Interviewer: This site on a DUF600 family protein from unclassified Betaproteobacteria mixes greasy and acidic helical side chains beside a strand. How does a nanobody satisfy both oily and polar surfaces?

The target: MQGAAAEADSAGVKAIEAIFACVAQGLPEGWQRAWVVVTEMSGTGKERTFEGRFTLSLEAAGDKRWDFVPCNARSVAEGVYGLNDFLEPEKRNWKVATLLFTPNGRFELKYDYTR

The starting nanobody: QVQLQESGGGLVQAGGSLRLSCAASGRTSSILNTGWYRQAPGKERELVATIFSNGITSYADSVRGRFTIARDNAKNTVYLQMNSLNPEDTAVYYCNAIVVRRGGLGSEEYWGQGTQVTVSS

Co-folded model of the target and the binder:
């Protein structure tokens, strides 16, 4: 499998790997879920500012959550913003991006366009 | 889509070695990590070893020092070298891949059909 689709797949893999590598450095033994929530604070396009919040759960149900600090909070938030490269331009104006990781490397990414 | 095919299982005496192979086909450029799981009779499936596309590996405590996971990128194949086998290693071994979902960011899991490893005393 070669071509533009394979290049896009590889870029997506590398972007997620970079985010997870930094997030994982802040996670305790036994973690079961880790959330990265990036909230747009003001502006649009390149003038947007963001706040990152990082929470974890030690339970698969995820009902009890605690804050944690990744290796570099700004780098993680910027990495999540950089995932916009994989969105159609008209879908890049989200207000909240939520990235969820589990220990086996699974992840989900959700965008909320309202406040 | 990703397809996974395991091979290399079989019967071996305690103290022996086996090498399992997991050949991947399809959208292999979307694979984030590949891992081996095992399930012994009456037990839940457990993670044995994982290798990420960037080469980072992880092992369950019960196999650390005895098992080695490695990848041949040219062949899209991940290997599990199992040394110093004991009867408690008897299980069906499954290859697993976590892939980046096309059309939106998220992940999907793909599994092989499993290969039996039986370690006799």
């Amino acid at each position: 499998m070669q071509g533009a689709a394979a290049e896009a797949d590889s870029a997506g893999v590398k972007a997620i790997e970079a985010i997870f590598a930094c997030v994982a450095q802040g996670l305790p033994e036994g973690w079961q879920r880790a959330w990265v929530v990036v909230t747009e604070m003001s502006g649009t396009g390149k003038e947007r500012t963001f706040e990152g919040r990082f929470t974890l759960s030690l339970e698969a149900a995820g009902d009890k959550r605690w804050d944690f600090v990744p290796c570099n909070a700004r780098s993680v938030a910027e990495g999540v913003y950089g995932l916009n490269d994989f969105l159609e331009p008209e879908k890049r104006n989200w207000k909240v991006a939520t990235l969820l990781f589990t220990p086996n490397g699974r992840f989900e990414l959700k965008y909320d366009y309202t406040r | 889509q990703v397809q996974l095919q395991e091979s290399g299982g079989g019967l071996v005496q305690a103290g022996g070695s086996l090498r399992l192979s997991c050949a991947a086909s399809g959208r292999t450029s979307s694979i984030l990590n590949t891992g081996w799981y095992r399930q012994a009779p009456g037990k839940e499936r457990e993670l044995v070893a994982t290798i990420f596309s960037n080469g980072i590996t992880s092992y369950a405590d019960s196999v650390r020092g005895r098992f080695t996971i490695a990848r041949d990128n040219a062949k899209n194949t991940v290997y599990l070298q199992m040394n110093s086998l004991n009867p408690e290693d008897t299980a069906v071994y499954y290859c697993n891949a976590i892939v980046v979902r096309r059309g939106g960011l998220g992940s999907e899991e793909y599994w092989g059909q499993g290969t039996q490893v039986t370690v006799s005393s």

Designer: Structures and outcomes here are computed, so every effect on binding is a prediction, not a measurement. Each step mutates the working design, the best binder so far. Numbering is sequential along each chain, not by an antibody scheme.

Interviewer: Binder Ser29, in CDR1, touches target Ala6 and hydrogen-bonds to Asp9. What happens to predicted affinity with Ser29→Val?

Designer: Predicted affinity falls sharply, and no reliable binding arrangement emerges. Valine has no hydroxyl to offer Asp9, which may explain it. Serine stays.

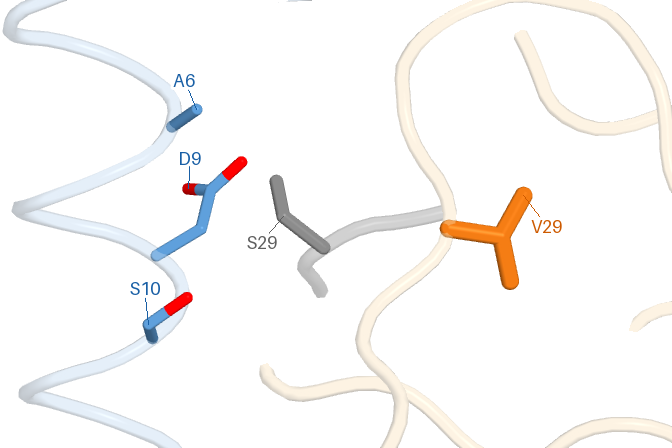
Ser29→Val is overlaid on the earlier pose near target Ala6, Asp9 and Ser10, with the old side chain gray, the new orange and target residues blue. Dashes in these pictures mark polar contacts in a single prediction; a bond that most other predictions lack is treated as absent in the text.

Interviewer: In CDR3, Leu105 rests against target Leu83, Phe86 and Leu109, while Ser107 hydrogen-bonds to target Phe107's backbone through its own backbone and hydroxyl. Does Leu105→Phe with Ser107→Ala hurt predicted binding?

Designer: Yes, modelled binding suffers badly. Phenylalanine adds target Gly12 and Ile16 to leucine's contacts, but alanine touches Phe107 without the hydrogen bonds. That loss may outweigh the extra packing, though the effects aren't separated.

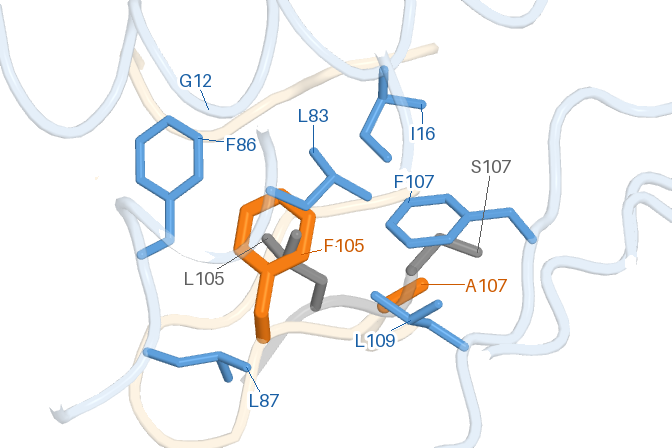
Leu105→Phe and Ser107→Ala appear with target Gly12, Ile16, Leu83, Phe86, Phe107 and Leu109.

Interviewer: Evaluate Ser107→Pro alone, at that same link to target Phe107.

Designer: Computed affinity decreases greatly. Proline still touches Phe107, but has neither a backbone NH nor a hydroxyl, and the hydrogen bonds vanish. New contacts from binder Asn33 and Tyr37 apparently cannot compensate.

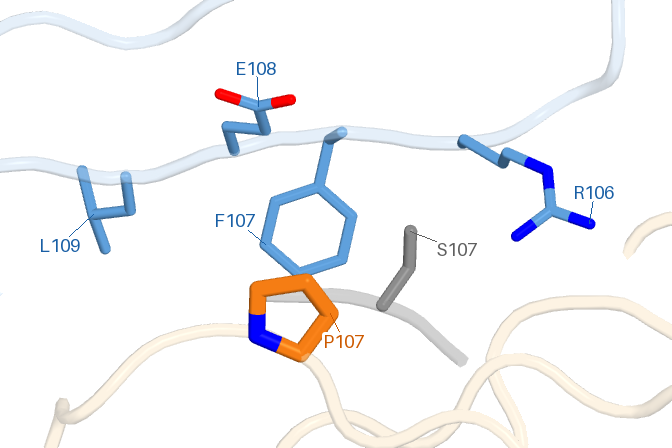
Ser107→Pro is shown beside target Arg106, Phe107, Glu108 and Leu109.

Interviewer: Gly26 in CDR1 has no lasting target contact. What does Gly26→Pro do?

Designer: Predicted affinity falls. Proline also stays clear, but binder Arg27 and Ser29 lose their bonds to target Asp9, and binder Glu109 its salt bridge to target Arg106, despite gains elsewhere. A stiffer backbone may shift how the binder sits.

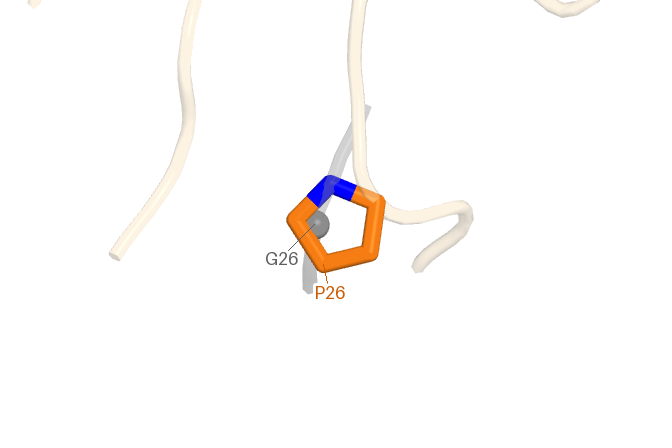
Gly26→Pro is shown with the old binder laid onto the new pose and no target residue near enough to draw.

Interviewer: Does Leu105→Ala with Ser107→Ile hurt modelled binding, given leucine's contacts around target Phe86 and serine's bonds to target Phe107?

Designer: Yes, it hurts predicted binding severely, leaving no dependable pose. Losing nonpolar bulk and losing the hydroxyl could each contribute. The starting sequence remains the working design.

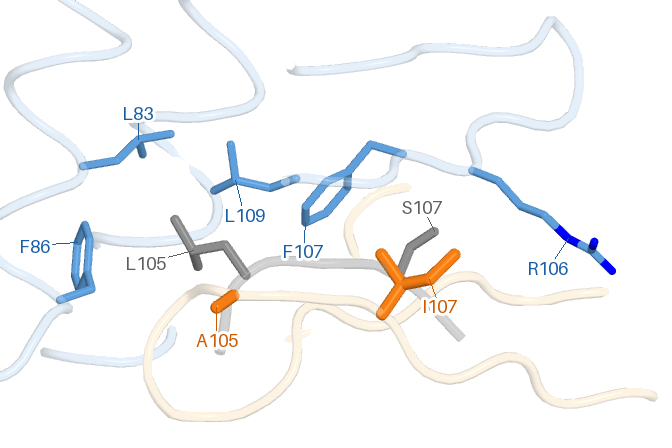
Leu105→Ala and Ser107→Ile appear with target Leu83, Phe86, Arg106, Phe107 and Leu109.

Interviewer: Ile56 in CDR2 makes no consistent contact with the target. Evaluate Ile56→Arg.

Designer: Predicted affinity increases, and Arg56 joins the working design. It lies against target Phe20, probably because its longer side chain can reach the ring, and aromatic surfaces suit arginine's flat, positive tip.

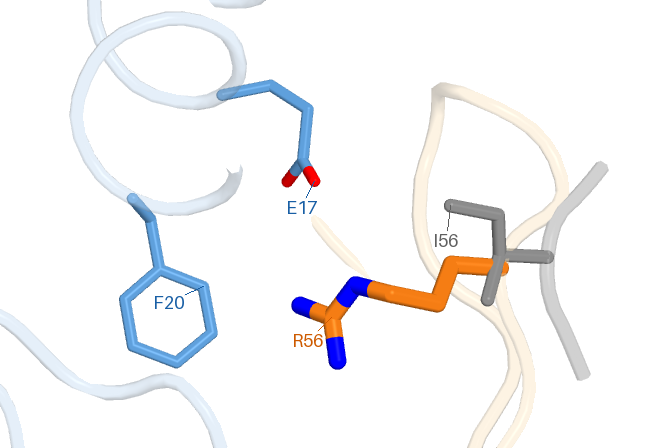
Ile56→Arg is shown near target Glu17 and Phe20.

Interviewer: Arg56 now touches target Phe20, and CDR3's Glu109 hydrogen-bonds to target Asn104 and salt-bridges Arg106. What happens with Arg56→Gln plus Glu109→Asn?

Designer: Expected affinity falls steeply, and the binder's placement becomes uncertain. Neutral asparagine cannot keep the salt bridge, and glutamine may suit Phe20 less well; either could be responsible.

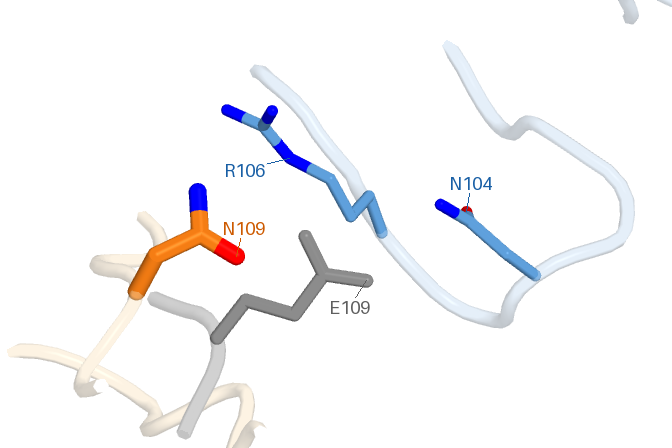
Glu109→Asn is shown beside target Asn104 and Arg106.

Interviewer: Ile31 in CDR1 only grazes target Val13. Does Ile31→Asp hurt predicted binding?

Designer: Yes, computed binding is far weaker, with no convincing pose. A negative charge near target Asp9 could be unfavorable, or the loop may need isoleucine's bulk.

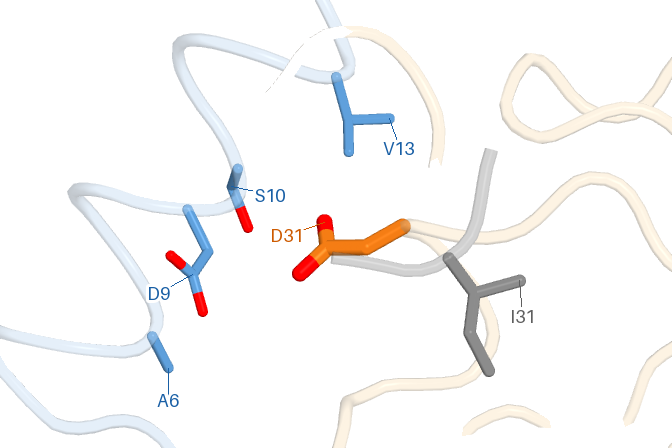
Ile31→Asp is overlaid on the earlier pose near target Ala6, Asp9, Ser10 and Val13.

Interviewer: Evaluate Ile31→Ala, at the same glancing contact.

Designer: Modelled affinity again decreases greatly, although alanine still brushes target Val13. The contacts don't explain this. Since a neutral replacement also suffers, I suspect isoleucine supports the loop's shape. It stays.

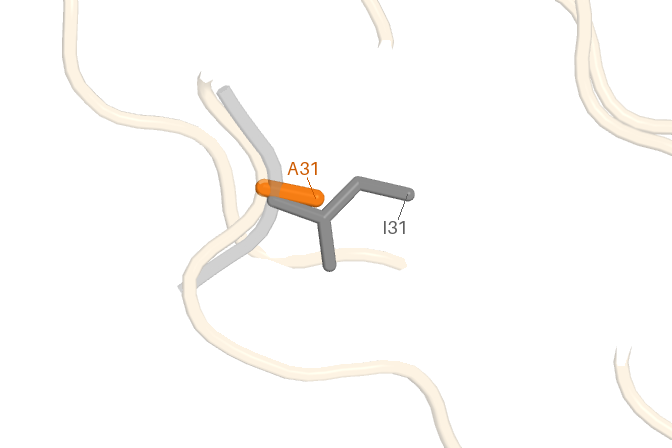
Ile31→Ala is shown with no target residue close enough to draw.

Interviewer: Gly104 in CDR3 just skims target Leu109. What happens when Gly104→Val is introduced?

Designer: Predicted affinity rises, and Val104 is carried forward. It nestles against target Ile16, Phe86 and Phe107, probably burying a greasy patch that glycine has no side chain to cover.

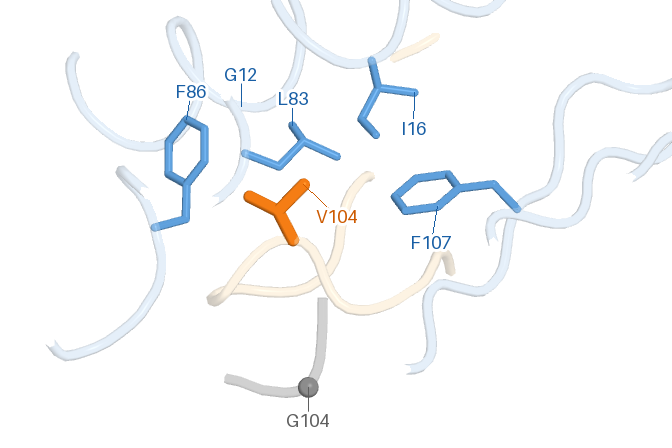
Gly104→Val appears with target Gly12, Ile16, Leu83, Phe86 and Phe107, the old binder laid onto the new pose.

Interviewer: Val104 covers that patch, and CDR1's Leu32 contacts target Val13, Ile16, Glu17 and Phe107. Does Leu32→Phe with Val104→Ser hurt modelled binding?

Designer: Yes, predicted binding weakens. Phenylalanine trades target Val13 for Phe20 and Gly105, while serine leaves the patch and merely grazes target Leu109 and Tyr111. Lost hydrophobic burial is plausible, but the larger ring may share the blame.

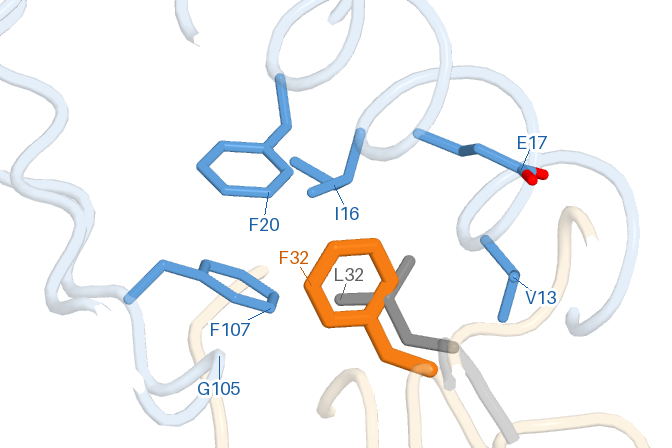
Leu32→Phe is shown among target Val13, Ile16, Glu17, Phe20, Gly105 and Phe107.

Interviewer: Binder Glu109 still bonds to target Asn104 and pairs with Arg106. Evaluate Glu109→Arg.

Designer: Computed affinity decreases drastically, and no trustworthy complex emerges. Reversing the charge likely turns attraction to Arg106 into repulsion.

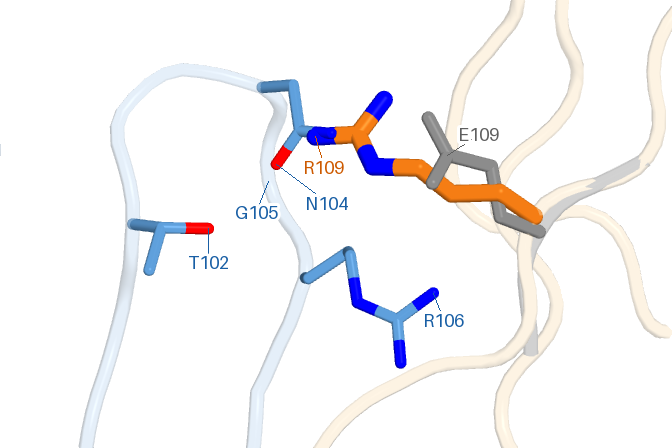
Glu109→Arg is overlaid on the earlier pose near target Thr102, Asn104, Gly105 and Arg106.

Interviewer: Val100 in CDR3 sits against target Val13 and Phe107. What happens with Val100→Ala?

Designer: Predicted affinity falls a long way. Alanine keeps Phe107 but misses Val13, and binder Val104 trades target Phe107 for Gly12. The smaller side chain probably leaves this hydrophobic cluster underfilled.

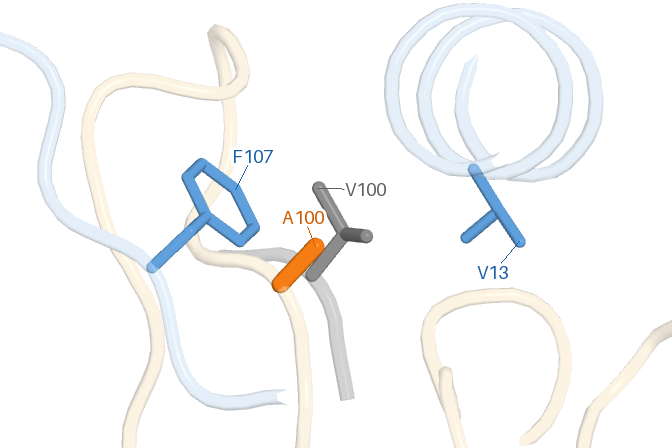
Val100→Ala is shown with target Val13 and Phe107.

Interviewer: CDR2's Asn54 hydrogen-bonds to target Glu17, and binder Ser107 holds target Phe107's backbone. Does Asn54→Gly with Ser107→Trp hurt predicted binding?

Designer: Yes, the modelled loss is large. Glycine scarcely reaches Glu17. Tryptophan contacts target Arg106 and Phe107 and still bonds to the latter's backbone, but the backbone-to-backbone link disappears. Either mutation could be costly, and neither is kept.

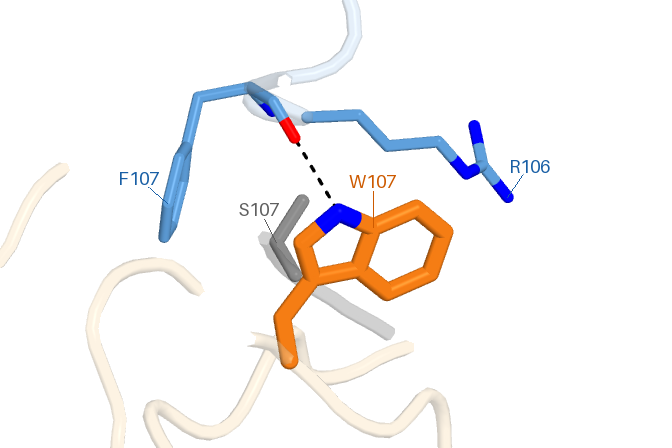
Ser107→Trp is shown beside target Arg106 and Phe107.

Interviewer: CDR1's Asn33 hydrogen-bonds to target Asn104's backbone. Binder Leu105 now pairs backbones with target Leu109 and touches Tyr111. Evaluate Asn33→Ser with Leu105→Lys.

Designer: Predicted affinity increases, so both enter the working design. Those hydrogen bonds persist, the Tyr111 contact goes, and binder Tyr37 and Phe52 gain contacts with target Asn104, though some others lapse. Smaller serine may let that target loop settle closer, but neither mutation can be credited alone.

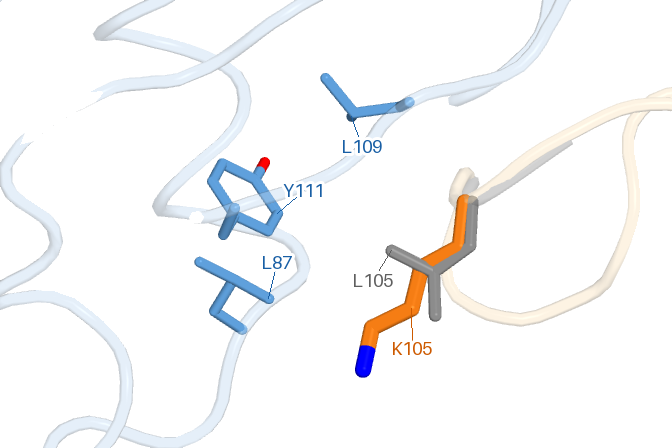
Leu105→Lys is shown near target Leu87, Leu109 and Tyr111.

Interviewer: CDR2's Phe52 touches target Glu17, Phe20, Asn104 and Gly105; binder Val104 covers target Ile16 and Phe86. What happens with Phe52→Tyr plus Val104→Asp?

Designer: Expected affinity falls. Tyrosine keeps Phe20 and bonds to target Pro103's backbone, while aspartate leaves the patch for target Tyr111. Binder Asn54 and Arg56 lose bonds to Glu17. Charge probably suits the greasy patch poorly, though tyrosine may contribute.

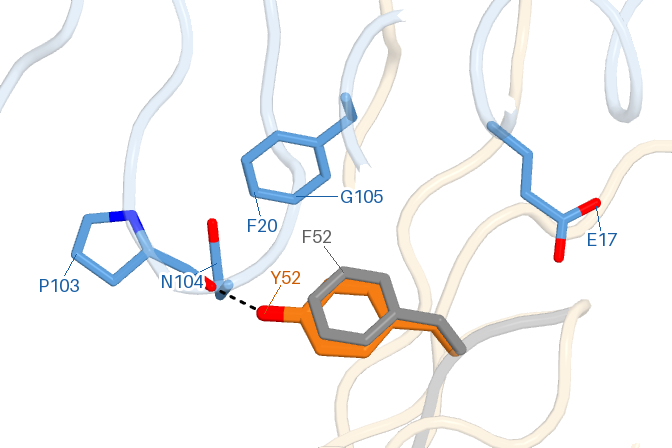
Phe52→Tyr appears with target Glu17, Phe20, Pro103, Asn104 and Gly105.

Interviewer: Ser30 in CDR1 leans on target Asp9. Does Ser30→Gly hurt modelled binding?

Designer: No, predicted binding is essentially unchanged, and serine stays. Glycine only brushes target Asp9 and Val13, but binder Ser29 and Arg102 gain contacts with Asp9, perhaps compensating.

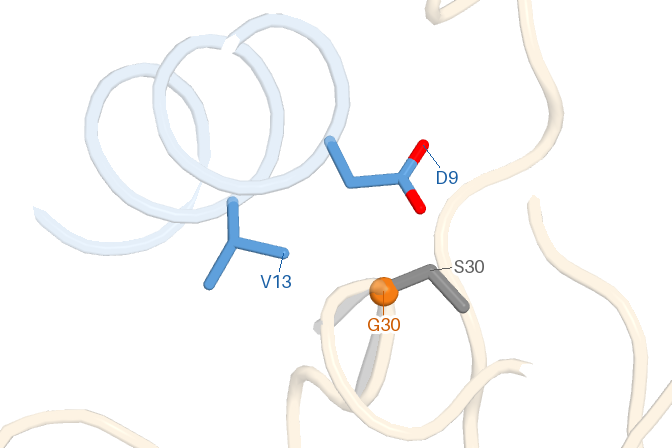
Ser30→Gly is shown near target Asp9 and Val13.

Interviewer: Which design comes out best overall?

Designer: The one carrying Asn33→Ser, Ile56→Arg, Gly104→Val and Leu105→Lys. It is predicted to bind far better than the start, with a confidently modelled interface.

Its sequence: QVQLQESGGGLVQAGGSLRLSCAASGRTSSILSTGWYRQAPGKERELVATIFSNGRTSYADSVRGRFTIARDNAKNTVYLQMNSLNPEDTAVYYCNAIVVRRGVKGSEEYWGQGTQVTVSS

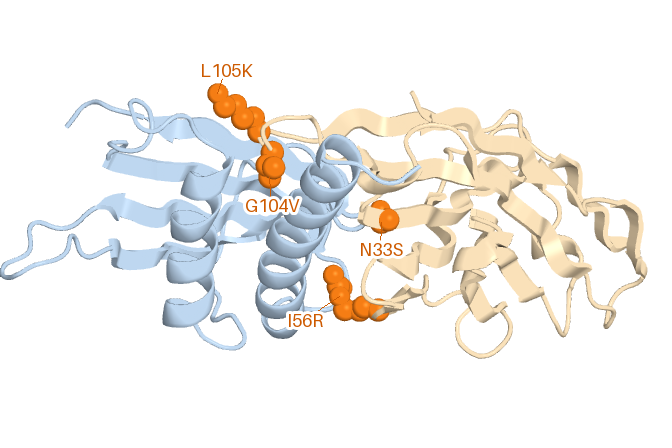
The whole final complex shows the target pale blue, the binder pale orange and the side chains that differ from the start as orange spheres.

Interviewer: So what does this target want from a binder?

Designer: The predictions favor a nonpolar center: binder Leu32, Val100 and Val104 together covering target Val13, Ile16, Phe86 and Phe107. Along the target's strand, they favor serine at binder position 107, bonding through backbone and hydroxyl, and glutamate at 109 opposite target Arg106. Binder position 105 ends up contributing through its backbone, and accepts lysine, at least alongside Ser33 and Val104.

The target's acidic helix appears to want hydrogen-bond donors and positive charges: binder Arg27 and Ser29 for target Asp9, and binder Asn54 and Arg56 for target Glu17, with the binder's Phe52 ring against target Phe20.

The predictions argue against proline at binder positions 26 or 107, valine at 29, a positive charge at 109 and a smaller side chain at 100. Polar residues at 104 also look unfavorable, though that evidence comes from paired mutations. They also favor keeping binder Ile31, which appears to matter even though it hardly meets the target.